# Recognizing an exposed strand on adenosylmethionine decarboxylase proenzyme

A β-strand at a protein's surface poses a double chemical problem. Its backbone offers hydrogen bonds that almost any sequence could accept, so a selective partner must also match the side chains, which here mix charged groups with nonpolar ones. The target is adenosylmethionine decarboxylase proenzyme from Magnetococcaceae, possibly a single domain of it, and the binder is a 64-residue miniprotein. Every structure and outcome described here is a computer prediction, with no laboratory measurement behind it.

Target sequence: MKIQQLIVDAYRCRGPLDDADLLIHSMTQAADLVGAQRVGEAQLRYVPHGVTAVLFLAESHILISTWPEHALAMVDVLLCNPQMNPYQAWQVMAQLLKPQGEVRFHEHIREIGAMPAQEKPFA

Starting binder sequence: NRKRYTMGPVHIPRESLPSLVAAGIAFLENAREANGDDDEYELEIPVLADGQPVDIRIRLYAPQ

This is the structural model for those sequences.
């Protein structure tokens, strides 16, 4: 089974990066939009600021880590259904996070199962 | 409805935070098995991780 993972580094965020409940709510809206079933959540709230939060989905997740002192949000969208678009999930969260700087995307296709057929190494 | 639990404060090494989160999830799963799955379950754990405050909150949603 192949899964999609989208890693997002969002700079100069003007959104409420220290509000774990708003962050999780945005993650919930993102999951609902792409049709993922929500299972639960966990959050860590750091002193003096910063949040790590995960929304557990059936066989997948959405995760955010924030550094309000750097106006930085790092998002991980892992979706195990190829019909679900992780960029659409990100766009919902971007409405809350309001990045004013660069938004960097890293896309990964990962395989679950026995070891994949060997590929030639990169030089 | 939401059934709410609080544990702690807990004093641990910072590297034990993931294990504590996992134990908290397991605690809530056991509570749901014992009391029913029509409710949402929440656990809050105030932590001192290597002396630094971290507040953990976990929720298990009712099946949809």

The site centers on the target strand from V39 to V47, with R38 just before it and D21, L55 and F56 nearby. The binder's fourth strand and the loop that follows run alongside: binder residues D55, R57, R59 and Y61 form backbone hydrogen bonds with target residues R45, Q43, E41 and V39, respectively. The binder's first helix reaches target F56 through I25. Each design is made from the current lead, initially the starting sequence, and compared with it. All mutations are in the binder.

## Design 1: I56V

I56V scores level with the current lead and is not kept. This residue of the fourth strand rests against target L44. Valine is one carbon smaller than isoleucine but keeps both the contact and the β-branched shape that suits a strand.

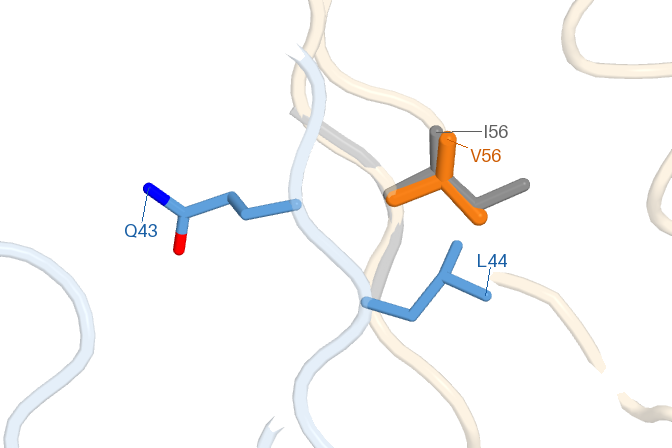
I56V beside target Q43 and L44, with the old side chain gray, the new one orange and target residues blue. Dashes in these pictures mark polar contacts in a single prediction; the text follows the consensus of the predictions, so the two can differ.

## Design 2: Y61S

Y61S is predicted to destabilize the complex greatly. From its loop, the tyrosine lies against target R38, V39, G40, E41 and L55 and hydrogen-bonds to E41. Serine retains only the backbone bond and packing with V39. A hydroxyl group alone, it seems, cannot replace a broad ring that covers several residues at once.

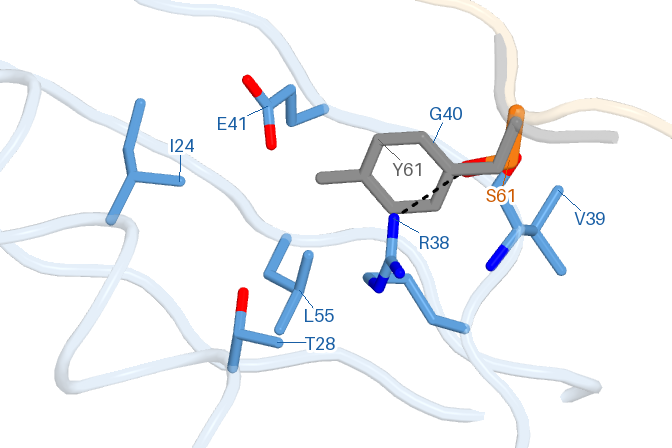
Y61S with target R38, V39, G40, E41 and L55.

## Design 3: R57H and R59K

Together, R57H and R59K score below the current lead. Binder R57 forms salt bridges with target D21 and E41, and R59 forms another with E41. The replacements keep their backbone bonds but make none of these bridges, even though lysine is still positive. Binder E44 and D55 also lose their bridges to target R45. Poorer charge pairing is a likely cause, though neither mutation can be singled out.

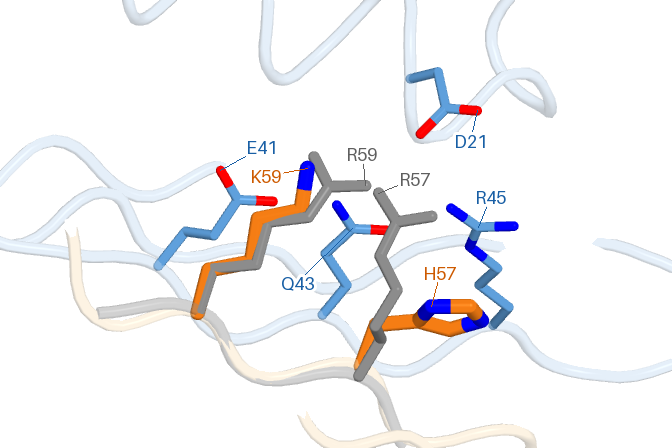
R57H and R59K with target D21, E41, Q43 and R45.

## Design 4: I58R

I58R scores far below the current lead. The isoleucine, in the fourth strand, only grazes target E41 and A42, and with arginine the binder has no reliably predicted placement. Side chains alternate faces along a strand, so position 58 points away from the arginines on either side of it, perhaps into a space too enclosed for a long, charged group.

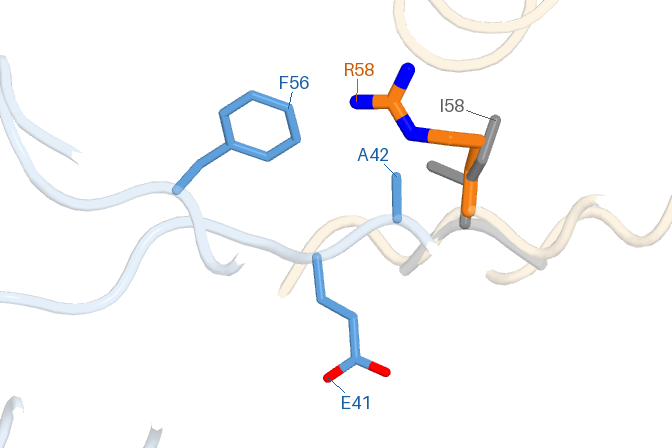
I58R near target E41, A42 and F56.

## Design 5: D55E and I56V

The pair D55E and I56V is predicted to boost binding and becomes the current lead. Binder E55 keeps the aspartate's backbone bond, packing and salt bridge with target R45, and V56 still meets target L44. Binder E44 loses its bridge to R45. Because I56V alone is neutral, the longer reach of glutamate may be what helps, possibly in concert with the valine, but the contacts show no clear gain.

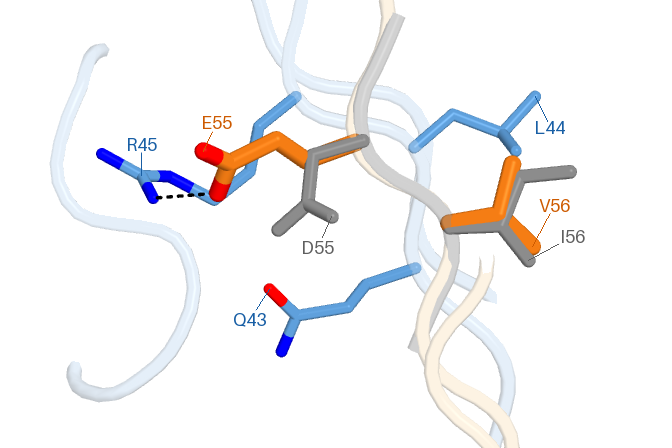
D55E and I56V with target Q43, L44 and R45.

## Design 6: I58L

I58L leaves predicted binding essentially unchanged and is set aside. Leucine makes firmer contact with target A42, and binder L17 gains contact with target L44. Meanwhile, binder I25 and V56 lose touch with target F56 and L44, respectively. The nonpolar packing appears to be redistributed without net benefit.

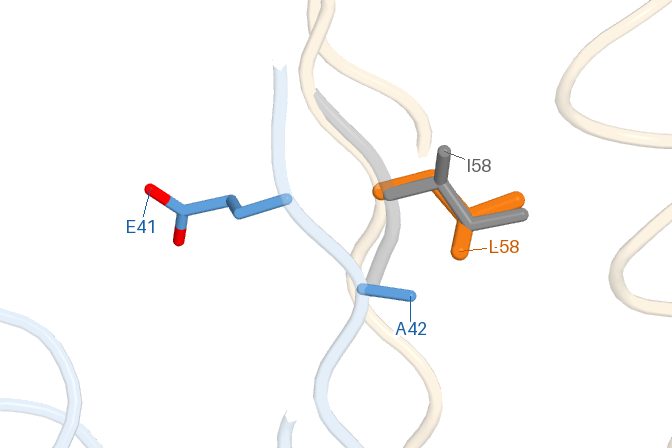
I58L beside target E41 and A42.

## Design 7: E55Q and R59W

Combining E55Q with R59W is predicted to diminish binding sharply. Glutamine keeps only the backbone bond to target R45, while tryptophan keeps the backbone bond and packing with target E41. Both are neutral, so two salt bridges disappear at once. The intact backbone pairing apparently cannot make up for the side-chain changes.

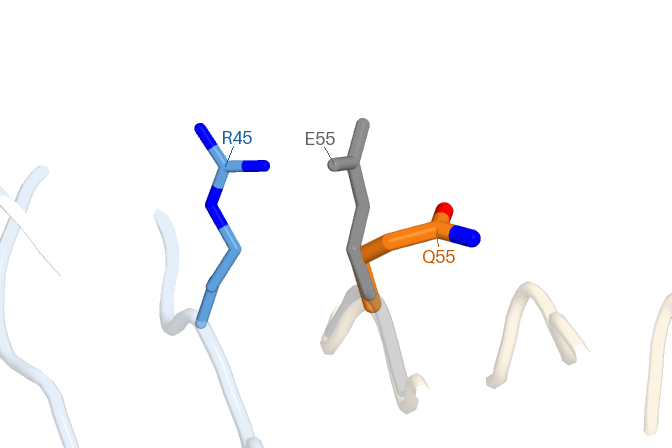
E55Q beside target R45.

## Design 8: E55I and Q64N

With E55I and Q64N, the design scores below the current lead. Isoleucine preserves the backbone bond and packing with target R45 but cannot pair with its charge. At the binder's C-terminus, a glancing contact shifts from target R38 to Q37. Position 55 is the more plausible source of the decline, although the two mutations are not separated.

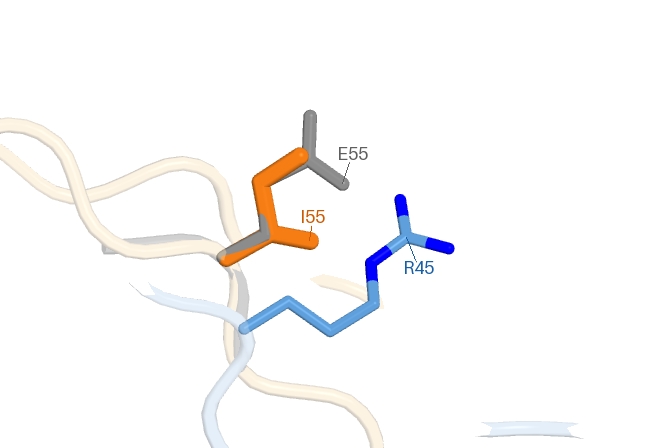
E55I beside target R45.

## Design 9: G8P and N30R

G8P and N30R make no appreciable difference to predicted stability and are not retained. Position 8 lies in a loop and position 30 in the first helix, and neither has a persistent target contact before or after. The salt bridge from binder E55 to target R45 disappears, which suggests that this bridge is not essential.

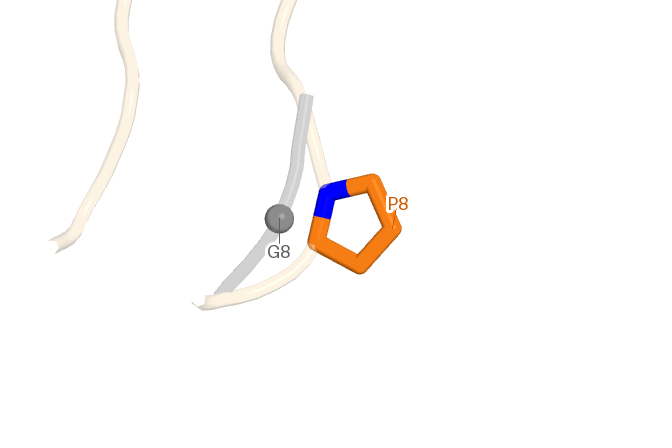
G8P, with no target residue close enough to be drawn.

## Design 10: V54I

V54I is predicted to destabilize the complex. Both valine and isoleucine at this strand position nestle against target L44 and Y46. The bridge from binder E55 to target R45 is lost, but that also happens without penalty in design 9. The contacts therefore leave the result unexplained; the extra carbon may crowd a snug fit.

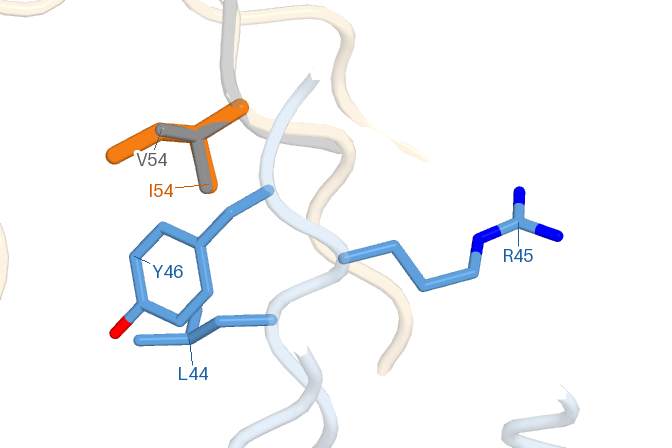
V54I with target L44, R45 and Y46.

## Design 11: V54A and R59D

A design carrying V54A and R59D scores well below the current lead, by a large margin. Alanine still touches target Y46 but no longer reaches L44. Aspartate keeps the backbone bond to target E41 while replacing a salt bridge with two neighboring negative charges. Lost packing and repulsion could both contribute, and a new contact between binder I58 and target A42 does not rescue the design.

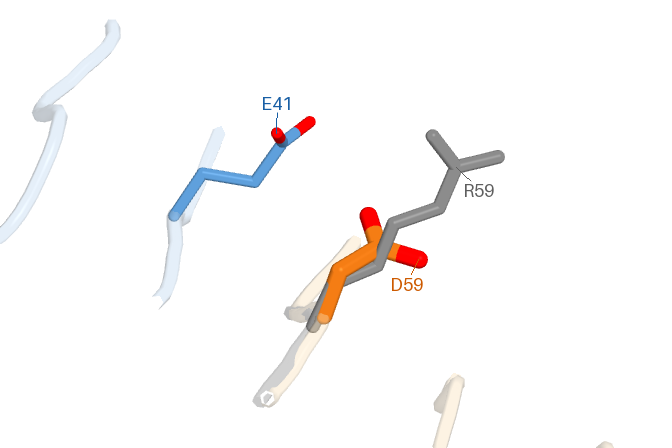
R59D beside target E41.

## Design 12: Y61H

Y61H is predicted to diminish binding. Histidine keeps the backbone bond to target V39, lies against R38, V39 and G40, and hydrogen-bonds to R38 and E41. It gives up the tyrosine's packing with E41 and L55. The penalty is milder than with serine, consistent with a smaller ring recovering part of the tyrosine's coverage.

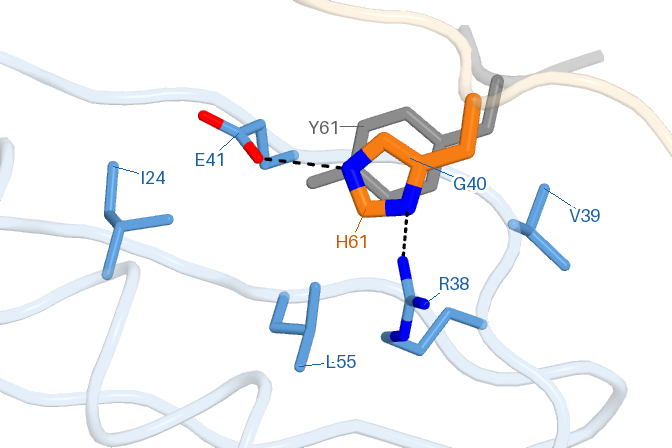
Y61H with target R38, V39, G40, E41 and L55.

## Design 13: I25V

I25V is predicted to stabilize the complex and takes over as the current lead. The isoleucine in the binder's first helix touches target F56, whereas valine has no consistent target contact. Losing a contact does not explain an improvement, though a smaller side chain might let the helix settle more comfortably.

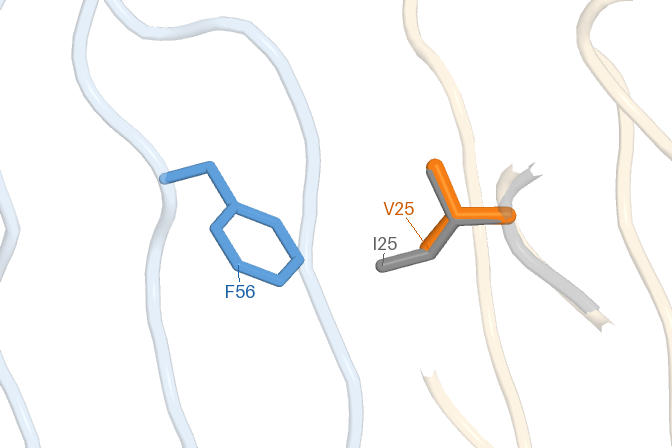
I25V near target F56.

## Design 14: R59H and Q64S

R59H and Q64S together bring a large predicted loss of stability. Histidine retains the backbone bond and packing with target E41, but it is shorter than arginine and mostly uncharged, and the salt bridge is gone. Position 64 merely brushes target Q37 in either form. Suspicion falls on position 59, although that mutation is not tested alone.

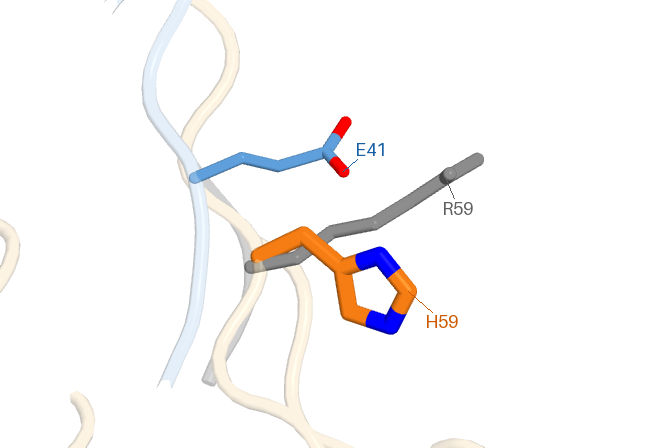
R59H beside target E41.

## Design 15: E29K and A31M

E29K with A31M scores above the current lead and replaces it. Both positions lie in the first helix, and neither holds a target contact before or after. Nearby, binder V25 gains contact with target F56. The mutations may adjust the helix or act through the binder's more positive charge, but their separate effects are unknown.

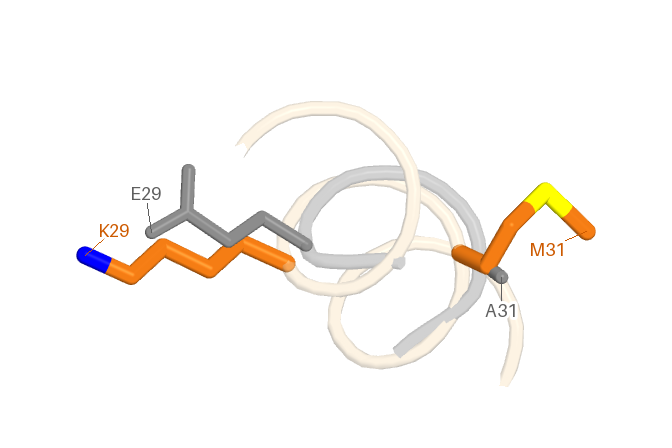
E29K and A31M, with no target residue close enough to be drawn.

## Design 16: V21F and Y61E

V21F and Y61E are predicted to destabilize the complex severely. Binder V21, in the first helix, lightly touches target A42, L44 and F56, while Y61 covers the patch around target G40. The mutant has no dependable predicted arrangement on the target. Phenylalanine may overfill the space by the helix, and glutamate would replace a ring with a negative charge near target E41.

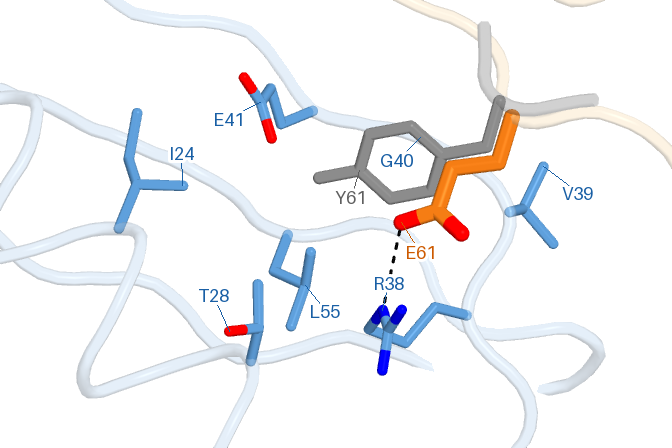
Y61E with target R38, V39, G40, E41 and L55.

## Design 17: V21A and P53F

The combination of V21A and P53F falls far below the current lead in score. Alanine loses the valine's light contacts. Phenylalanine keeps the proline's packing with target V47 and, having the amide hydrogen that proline lacks, adds a backbone bond to it. Binder Q52 also bonds to the V47 backbone and V56 regains target L44, while E55 stops packing against target R45. These gains may be outweighed by a cavity at position 21 or the loss of proline's rigidity.

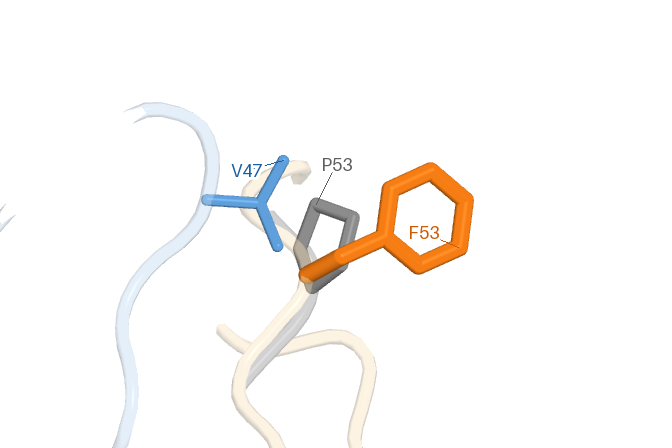
P53F beside target V47.

## Design 18: P53L and Y61Q

Predicted binding diminishes greatly with P53L and Y61Q. Leucine adds a backbone bond to target V47, and binder Q52 and V56 make the same gains as in design 17. Binder E55 trades packing against target R45 for a salt bridge. Glutamine, like serine before it, retains contact only with target V39. Losing the tyrosine could account for the decline, leaving the effect of P53L uncertain.

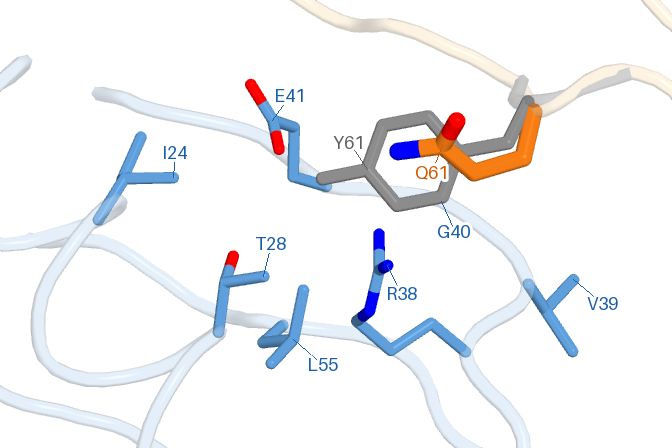
Y61Q with target R38, V39, G40, E41 and L55.

## Design 19: K29R

K29R scores about the same as the current lead and is not adopted. Lysine and arginine both place a positive charge on the first helix, and neither makes a lasting target contact, so the exchange has little to disturb.

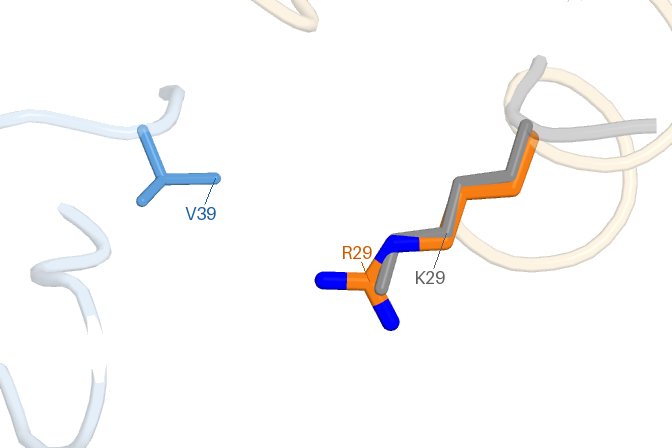
K29R near target V39.

## What this target asks of a binder

The best overall is design 15, which carries I25V, E29K, A31M, D55E and I56V. It scores far above the starting binder, and its interface is predicted with confidence.

Final binder sequence: NRKRYTMGPVHIPRESLPSLVAAGVAFLKNMREANGDDDEYELEIPVLADGQPVEVRIRLYAPQ

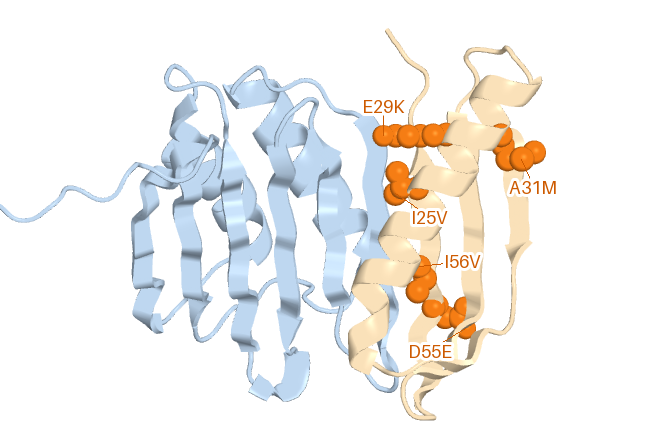
The whole final complex, with the target pale blue, the binder pale orange and side chains that differ from the start as orange spheres.

The predictions favor a strand that pairs with the target backbone through binder positions 55, 57, 59 and 61 and also matches its side chains. Tyrosine at 61 has the most direct support, covering target R38 through E41 and reaching L55. Arginines at 57 and 59 complement target D21 and E41. Every design that replaces either scores lower, though always with two mutations present. Glutamate is favored at 55, opposite target R45, even though the final model shows packing and a backbone bond there without a salt bridge.

The nonpolar contacts appear to depend on fit. The predictions favor valine at binder position 54, against target L44 and Y46, and at 25, against target F56. Binder L17 and P53 complete the packing with target L44 and V47, and designs that keep P53 and V21 fare better than the paired variants that alter them. Position 56 accepts valine or isoleucine, and position 58 accepts isoleucine or leucine. Away from direct contact, K29 and M31 are favored as a pair.

The changes to avoid, according to the predictions, are removing the tyrosine ring at 61, giving up the arginines that face the target's acidic residues, enlarging position 54 and putting arginine at 58.